Today's target is N-acetylmuramoyl-L-alanine amidase.

Target: MAYTSNTKKRASTDYLVVHCSATKPSADIGAADIDRWHRKQGWRCIGYHFVIRRDGTIEEGRYADVIGAHVEGHNENSLGICLAGGVSEKDVNVAENNFTPEQFASLQKLLTDLRAKYPKATIQGHRDFPGVAKSCPSFSAKDWAKQNGF

Starting binder: RLENLSEEELRRRAREAMRRFRAYAREREEAVRRHPYAEEDPEAAKYLRSLDRKRDRLREEMVELRYLLPEDTPEYKELNEIQEENAQFFQTQ

Folding the sequences together gives this model.
């Protein structure tokens, strides 16, 4: 189910950006949870365009043709994809690649479909933008994409 | 730096950091309550980001303090709770 957002369409699609929710492996969260969190933070609705749950289910977030709210400076030219997870069960301050095989399979399927629609888009993680000091999405999405045929 | 402080001083610093962190969090919540969709308004969003930077600096100190404090202190337990409650906030920006 797609969420209502502002009326502005994206100017271009230069990036397909992979994020994580920074939640524990035991946390079963999806687009509805992130929408609630983002609204509480002052956003109109969920800032990501897609969410991949722990079981690999792909959920729609913000309408794919409108501007997201997931990477400062690039929201107008990117799509945001969020994987549920990315921190240690023992310590939320520890970034951890703990995504499931089902999530990676779904990520590959989703990116294949999006790349067919946006063949020139760069696939990378949030952390791969210049000046970003964050570990999001807790693994190298750029390296992963290269290793998986992108 | 912090690793050179006594346990008593670490606990005091943790309590003060948590107090300030919560104060900025309340200020941020009030701003969002008064301005629906505040992140969509450039001036309101700028104010929210200034509060977020202040909280992020406190969060960094609070993380260090949590690692330095004994796990059986009340301050350790409270720091852990605050960090778990706020992890998603800092990861989405």
């Amino acid at each position: 189910m797609a969420y209502t957002s502002n009326t502005k369409k994206r100017a271009s699609t230069d990036y397909l950006v992979v994020h994580c929710s920074a939640t524990k492996p035991s946390a079963d969260i999806g687009a509805a949870d992130i929408d609630r969190w983002h609204r509480k933070q002052g956003w109109r609705c969920i800032g990501y365009h897609f969410v991949i749950r722990r079981d690999g289910t792909i959920e729609e977030g913000r309408y794919a043709d409108v501007i997201g709210a997931h990477v400062e400076g690039h929201n107008e030219n990117s799509l945001g994809i969020c994987l549920a997870g990315g921190v240690s069960e023992k310590d939320v301050n520890v970034a951890e690649n703990n995504f499931t095989p089902e999530q990676f399979a779904s990520l590959q399927k989703l990116l294949t479909d999006l790349r067919a629609k946006y063949p020139k888009a760069t696939i990378q993680g949030h952390r791969d933008f210049p000046g970003v000091a964050k570990s999001c999405p807790s693994f190298s999405a750029k390296d992963w994409a290269k290793q998986n045929g992108f | 730096r912090l690793e050179n402080l006594s346990e008593e001083e670490l606990r005091r610093r943790a309590r003060e950091a948590m107090r300030r962190f919560r104060a900025y969090a309340r200020e941020r919540e009030e701003a969002v309550r008064r301005h629906p969709y505040a992140e969509e308004d450039p001036e309101a969003a700028k104010y929210l980001r200034s509060l977020d930077r202040k909280r992020d600096r406190l969060r960094e100190e609070m993380v260090e303090l949590r690692y330095l404090l004994p796990e059986d202190t009340p301050e350790y337990k409270e720091l852990n709770e605050i960090q778990e409650e706020n992890a998603q906030f800092f990861q989405t920006q």

Every effect on binding described here comes from a model's structure predictions; nothing was tested in a laboratory.

## Step 1: Tyr37→Pro and Asn80→Arg

With Tyr37→Pro in the loop after the binder's first helix and Asn80→Arg on its third helix, predicted binding was stronger than for the starting design. Pro37 still rested against the target's Arg44, as the tyrosine had, and neither Asn80 nor Arg80 held a lasting contact. The news was next door. The binder's Glu39 gave up its backbone pairing with Gly42, but its side chain gained a hydrogen bond to the backbone of Arg44 and a salt bridge with Arg62. Glu40 formed a salt bridge with Arg44. Perhaps the stiffer proline helped settle this loop, though the two swaps were not separated. Both were carried forward.

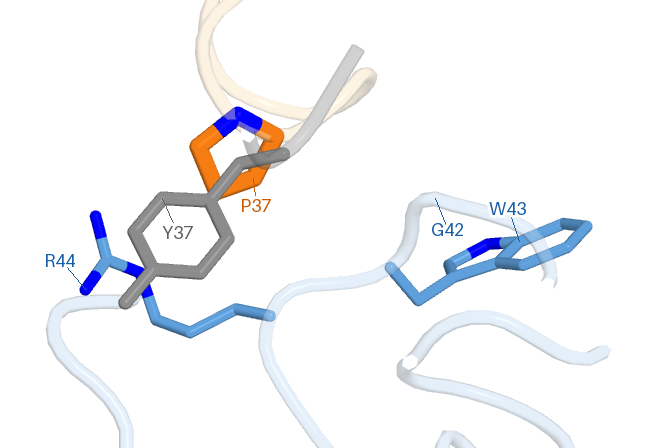
Close-up of Tyr37→Pro near the target's Gly42, Trp43 and Arg44, with the old side chain in gray, the new one in orange and the target's residues in blue. The close-ups each come from a single predicted structure, whose polar contacts are dashed; the text counts only contacts that most of the models share.

## Step 2: Glu39→Arg and Gln83→Arg

Next came Glu39→Arg in the same loop and Gln83→Arg on the third helix, and predicted binding was far weaker than for the current lead. Glu39 had been touching Trp43, bonding to the backbone of Arg44 and pairing with Arg62; Gln83 had a hydrogen bond to Asn93. The model could not place the new version reliably, so its contacts can't be read. A likely reason is charge: Arg39 would bring a positive group to a patch of the target that already holds Arg44 and Arg62. Gln83→Arg may have contributed. The lead stayed as it was.

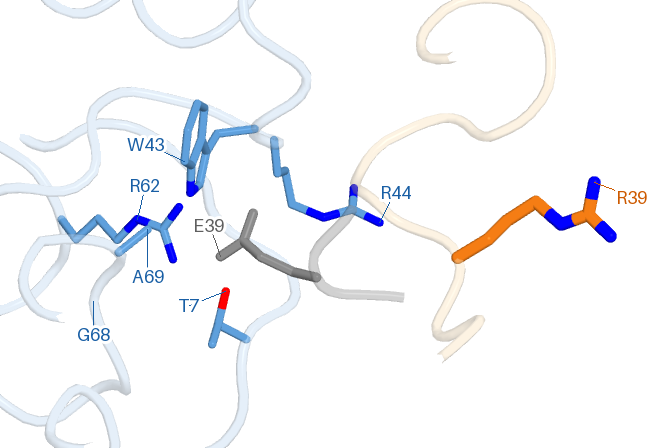
Close-up of Glu39→Arg, laid onto the earlier design's pose, with the target's Trp43, Arg44 and Arg62 among the residues drawn.

## Step 3: Ala38→Leu and Gln93→Arg

Ala38→Leu, between Pro37 and Glu39, was paired with Gln93→Arg at the very end of the chain, and predicted binding came out weaker. Leu38 kept the backbone pairing with Gly42 and even added contact with Gly42 and Trp43. Residue 93 had only a light touch on the target before and after, moving from His126 and Lys134 to Ala133 and Ser135. So the contacts don't explain the loss: the extra greasy surface looked useful but did not pay off in this pair. Neither swap was kept.

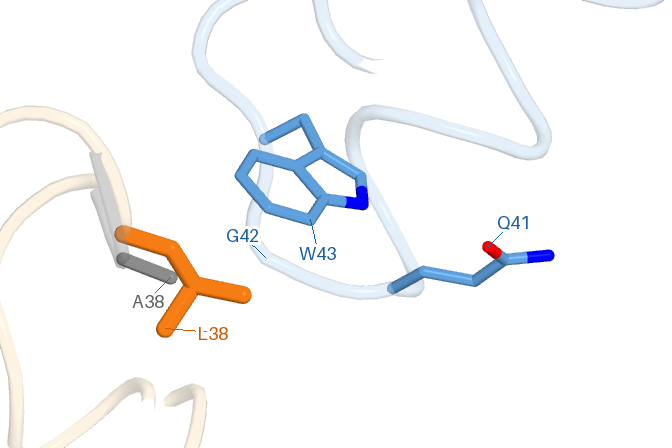
Close-up of Ala38→Leu near the target's Gln41, Gly42 and Trp43.

## Step 4: Ala38→Arg and Gln88→Pro

Position 38 came up again, this time as Ala38→Arg, together with Gln88→Pro on the third helix. Predicted binding was stronger than for the current lead. Arg38 kept the backbone pairing with Gly42 and lay against Gly42 and Trp43, as Leu38 had. What it added was a side-chain hydrogen bond to the backbone of Gln41, which leucine cannot make, and that may be part of the gain. Pro88 stayed against Trp37, just as Gln88 had. The credit belongs to the pair, and both swaps joined the lead.

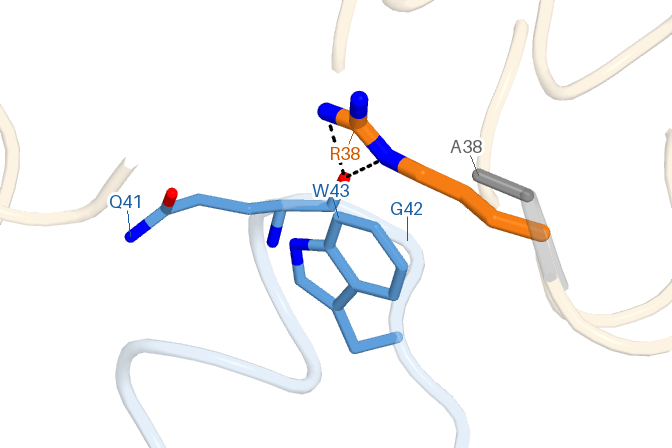
Close-up of Ala38→Arg near the target's Gln41, Gly42 and Trp43.

## Step 5: Pro37→Arg and Arg55→Lys

Pro37→Arg in the loop and Arg55→Lys on the second helix left predicted binding far weaker. Pro37 had been resting on Arg44; Arg37 put a second positive charge close to it, which probably did not help. Arg55 had only brushed Gln41, and Lys55 held nothing lasting. Nearby, Arg38 lost its backbone pairing with Gly42, and Glu39 lost its packing against Arg44. The lead kept Pro37 and Arg55.

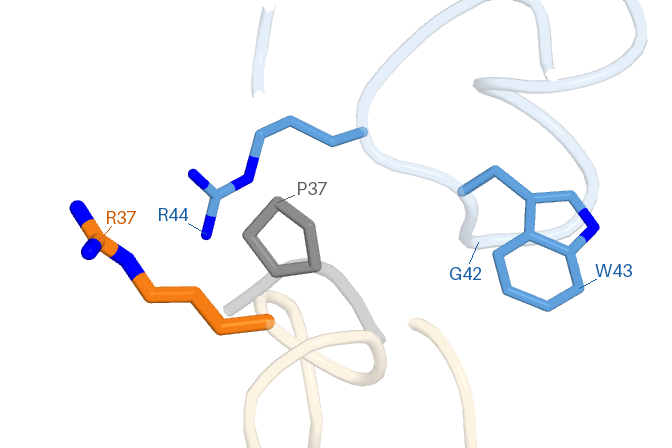
Close-up of Pro37→Arg near the target's Gly42, Trp43 and Arg44.

## Step 6: Glu39→Arg and Arg80→Pro

Glu39→Arg returned, now beside Arg80→Pro on the third helix, and again predicted binding was far weaker. In the lead, Glu39 touched Trp43 and Arg44, bonded to the backbone of Arg44 and paired with Arg62. Arg80 had by now found a hydrogen bond to the backbone of Lys90, which a proline side chain cannot make. Once more the model gave no trustworthy placement. Glu39→Arg had now failed with two different partners, which fits the idea of a charge clash, although it was never tried alone. Nothing was carried forward.

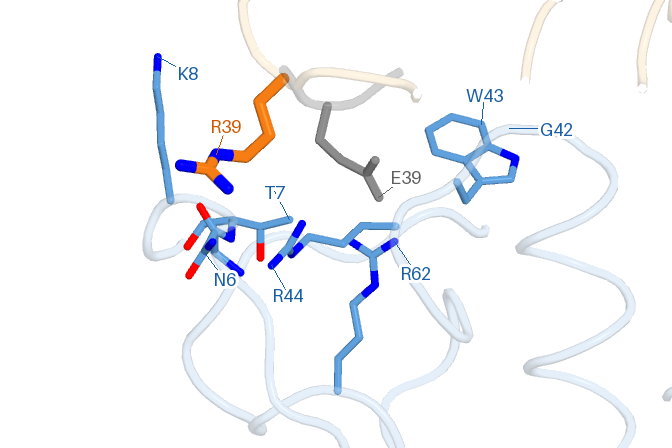
Close-up of Glu39→Arg, laid onto the earlier design's pose, with the target's Trp43, Arg44 and Arg62 among the residues drawn.

## Step 7: Phe89→Ser and Thr92→Val

Here the swaps were Phe89→Ser, near the end of the third helix, and Thr92→Val, in the tail just beyond it. Predicted binding was far weaker. Phe89 had covered Gln41. Thr92 had rested on His38, with a side-chain hydrogen bond to Gln41 and a backbone one to Lys134. The variant could not be positioned with any certainty, so there are no new contacts to compare. Serine offers much less surface than phenylalanine, and valine cannot make threonine's side-chain hydrogen bond; either loss could matter. Both original residues stayed.

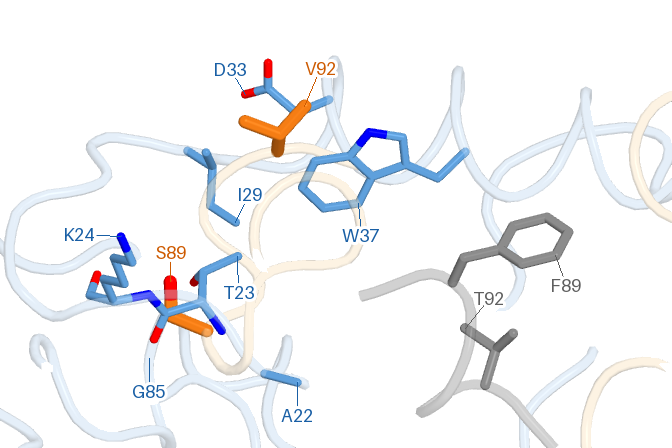
Close-up of Phe89→Ser and Thr92→Val, laid onto the earlier design's pose, with the target's Ala22, Thr23, Lys24 and Trp37 among the residues drawn.

## Step 8: Arg38→Ala and Phe89→Ile

Arg38→Ala took the loop position back to its starting residue, alongside Phe89→Ile on the third helix, and predicted binding was far weaker. Ala38 kept only the backbone pairing with Gly42; the hydrogen bond to Gln41's backbone and the contact with Gly42 and Trp43 went with the arginine side chain. Ile89 no longer held on to Gln41. Both sites lost side-chain reach, which probably explains the drop, but the pair doesn't say which site cost more. The lead was unchanged.

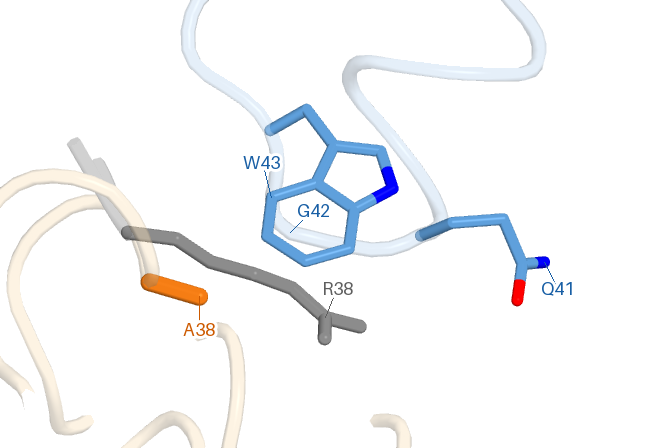
Close-up of Arg38→Ala near the target's Gln41, Gly42 and Trp43.

## Step 9: Glu40→Ser and Arg49→Leu

Glu40→Ser in the loop and Arg49→Leu on the second helix left predicted binding about the same. That's instructive, because two salt bridges disappeared: Glu40 with Arg44, and Arg49 with Glu72. Ser40 held no lasting contact, and Leu49 only skimmed Glu72. Perhaps these charge pairs, if exposed to water, were worth little to begin with. With no gain to show, the swaps were not adopted.

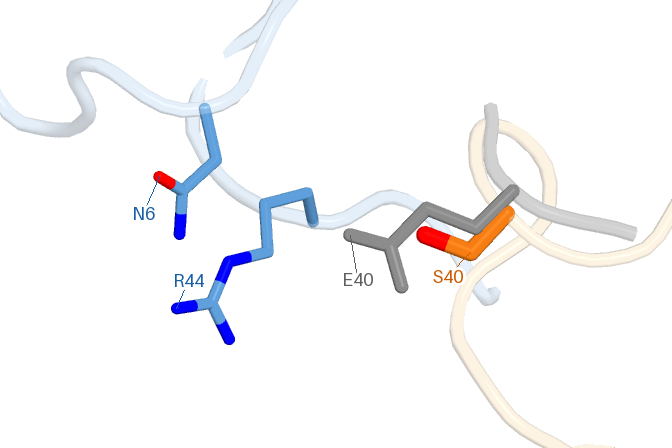
Close-up of Glu40→Ser near the target's Asn6 and Arg44.

## Step 10: Arg66→Asn and Gln83→Lys

Arg66→Asn on the second helix and Gln83→Lys on the third made predicted binding far weaker. Arg66 had a salt bridge with Asp91, and Asn66 held nothing. Lys83, oddly, looked good: it kept the hydrogen bond to Asn93, touched Val92 and formed its own salt bridge with Asp91. But other contacts slipped, namely Glu84 on Val92, Phe89 on Gln41 and Thr92 on His38. One new charge pair evidently did not make up for the rest. Arg66 and Gln83 remained.

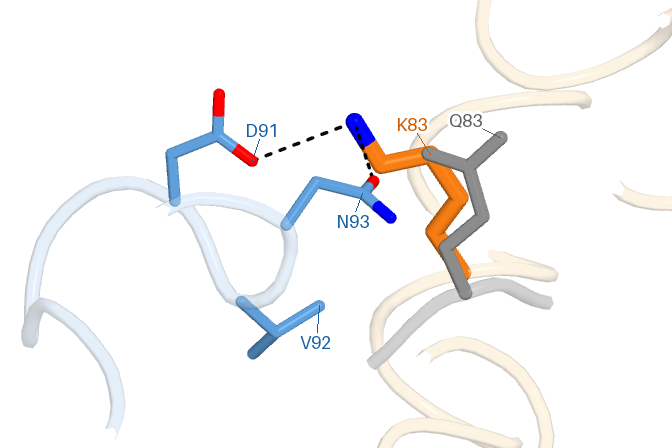
Close-up of Gln83→Lys near the target's Asp91, Val92 and Asn93.

## Step 11: Pro37→Tyr and Phe89→Ile

Pro37→Tyr restored the starting residue in the loop, with Phe89→Ile on the third helix, and predicted binding was far weaker. Tyr37 still leaned on Arg44, and this time Ile89 still touched Gln41. Arg38, though, lost its hydrogen bond to the backbone of Gln41. Contacts at the swapped sites hardly changed, so they don't account for such a large drop. The lead held.

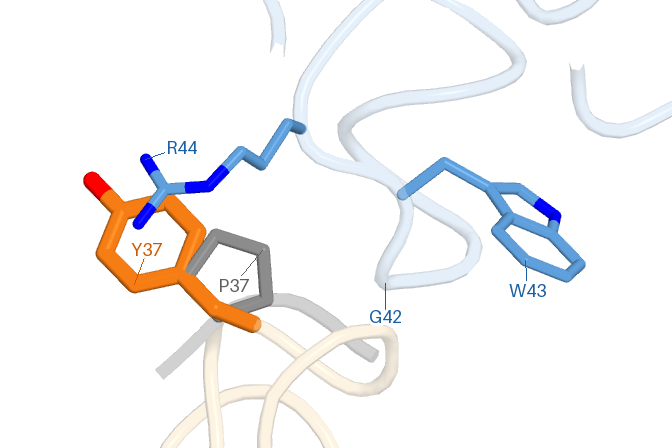
Close-up of Pro37→Tyr near the target's Gly42, Trp43 and Arg44.

## Step 12: Glu39→Tyr and Thr92→Leu

With Glu39→Tyr in the loop and Thr92→Leu in the tail, predicted binding was far weaker. Tyr39 still met Trp43, but the hydrogen bond to Arg44's backbone and the salt bridge with Arg62 were gone. Leu92 spread over His38, Gln41 and Trp43 and kept its backbone bond to Lys134, while losing the side-chain bond to Gln41. A neutral tyrosine cannot replace glutamate's negative charge beside Arg62, a plausible part of the loss. Neither swap went forward.

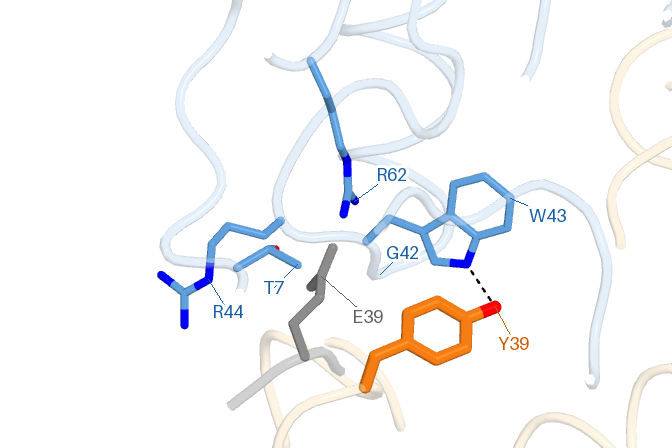
Close-up of Glu39→Tyr, with the target's Trp43, Arg44 and Arg62 among the residues drawn.

## Step 13: Arg38→Tyr and Arg49→Ser

Arg38→Tyr in the loop, joined by Arg49→Ser on the second helix, gave far weaker predicted binding. Tyr38 kept the backbone pairing and its contact with Gly42, but lost Trp43 and the hydrogen bond to Gln41's backbone. Ser49 dropped the salt bridge with Glu72, a loss that had come at no clear cost in step 9. That points, without proof, towards position 38, where tyrosine did not reproduce arginine's contacts. The lead kept both arginines.

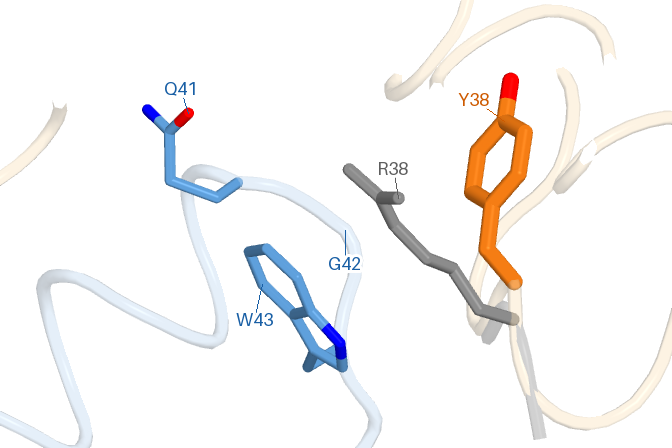
Close-up of Arg38→Tyr near the target's Gln41, Gly42 and Trp43.

## Step 14: Arg38→Ala and Arg66→Leu

Arg38→Ala was tried again, now with Arg66→Leu on the second helix, and predicted binding was weaker, though not by as much as in step 8. Ala38 again kept just the backbone pairing with Gly42. Leu66 lost the salt bridge with Asp91 and merely grazed Asn93. An uncharged leucine cannot pair with an aspartate, so both sites probably gave something up. Neither swap was retained.

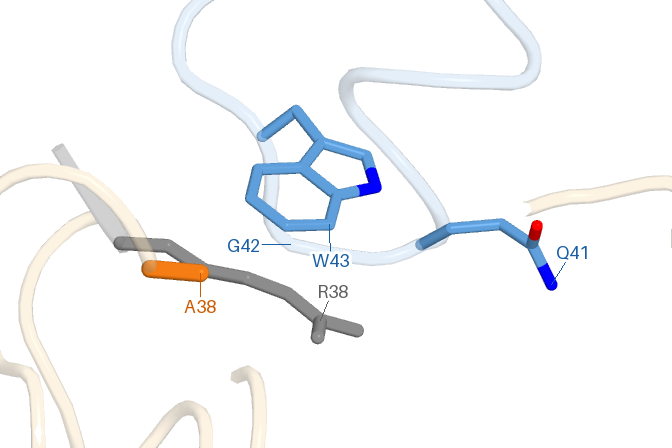
Close-up of Arg38→Ala near the target's Gln41, Gly42 and Trp43.

## Step 15: Pro37→His and Arg49→His

Two histidines came in together, Pro37→His in the loop and Arg49→His on the second helix, and predicted binding was far weaker. His37 made only slight contact with Arg44. His49 stayed engaged with Glu72, through a hydrogen bond and direct packing. Arg38 again lost its bond to Gln41's backbone. Since His49 held its place, the loop is the likelier source of trouble, perhaps because histidine lacks proline's stiffness. The lead did not change.

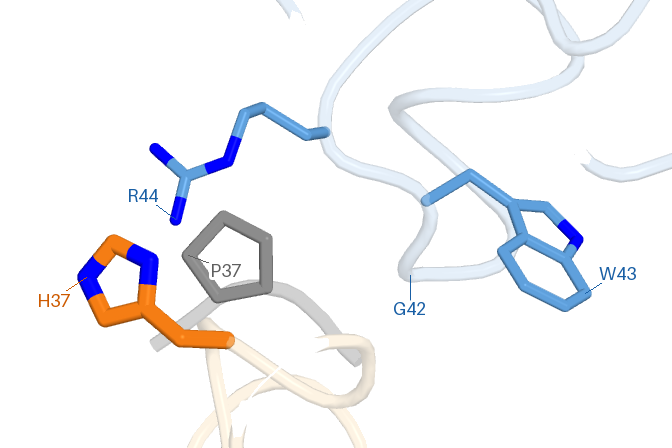
Close-up of Pro37→His near the target's Gly42, Trp43 and Arg44.

## Step 16: Leu48→Met and Glu84→Met

Leu48→Met on the second helix and Glu84→Met on the third made predicted binding weaker. Met48 touched Gly42 a little more firmly than Leu48 had. Met84 lay across Lys90, Asp91 and Val92, but the salt bridge between Glu84 and Lys24 was lost, since methionine carries no charge. That may be the main cost, though the salt bridge between Arg49 and Glu72 also went. Leu48 and Glu84 stayed in the lead.

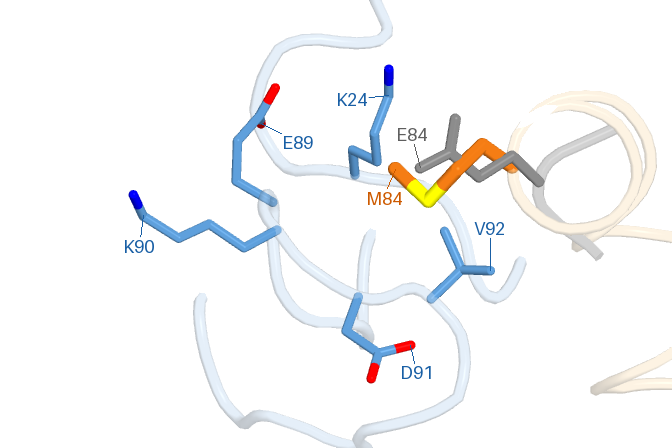
Close-up of Glu84→Met, with the target's Lys24, Lys90, Asp91 and Val92 among the residues drawn.

## Step 17: Pro37→Tyr and Tyr67→Arg

Pro37→Tyr appeared once more, with Tyr67→Arg on the second helix, and predicted binding was far weaker. Tyr37 rested on Arg44 as before. Tyr67 had packed against Asp91 and hydrogen-bonded to it; Arg67 did neither, despite carrying a charge that should suit an aspartate. The contacts don't show why. Neither swap was kept.

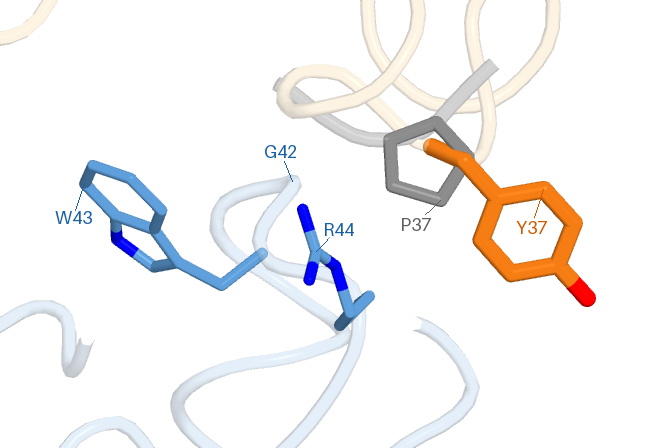
Close-up of Pro37→Tyr near the target's Gly42, Trp43 and Arg44.

## The final design

The best design was therefore the one reached at step 4, carrying Tyr37→Pro, Ala38→Arg, Asn80→Arg and Gln88→Pro. Its predicted binding was far stronger than the starting design's.

Final binder: RLENLSEEELRRRAREAMRRFRAYAREREEAVRRHPPREEDPEAAKYLRSLDRKRDRLREEMVELRYLLPEDTPEYKELREIQEENAPFFQTQ

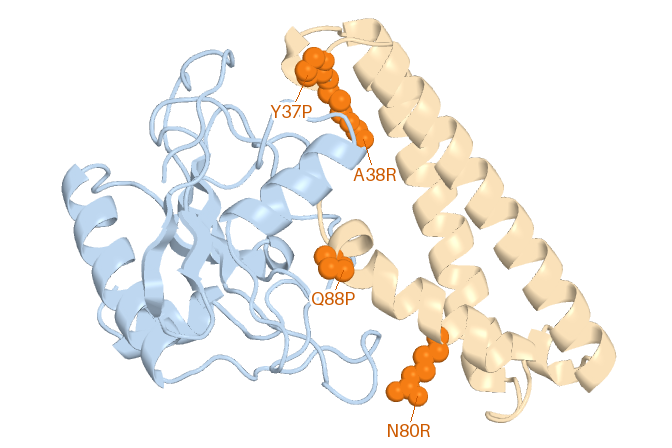
The whole final complex, with the target in pale blue, the binder in pale orange and the side chains that differ from the start as orange spheres.

## What this target wants from a binder

The predictions favor a loop, residues 37 to 39, that fits closely against the target's Gln41 to Arg44. Position 37 favors proline: arginine, tyrosine and histidine all did far worse there, each with a partner swap. Position 38 favors arginine, which can both cover Trp43 and bond to Gln41's backbone; alanine, leucine and tyrosine each missed at least that bond. Position 39 favors a negative charge facing Arg62. Avoid arginine there above all, and tyrosine too.

On the helices, the predictions favor keeping Arg66 and Tyr67 against Asp91, and Glu84 against Lys24. Near the end of the third helix, a large aromatic at 89 looks best, as serine and isoleucine both came with large losses. Thr92, small and able to hydrogen-bond, seems worth keeping, though it was only ever changed alongside another important residue.

Two salt bridges, from Glu40 and Arg49, look expendable, so those positions have the most freedom. The wider lesson is that added contact is not enough. Leu38, Lys83 and Met84 all gained some, yet each arrived in a design with weaker predicted binding. Because every step changed two residues, single swaps would be the natural way to firm up these lessons.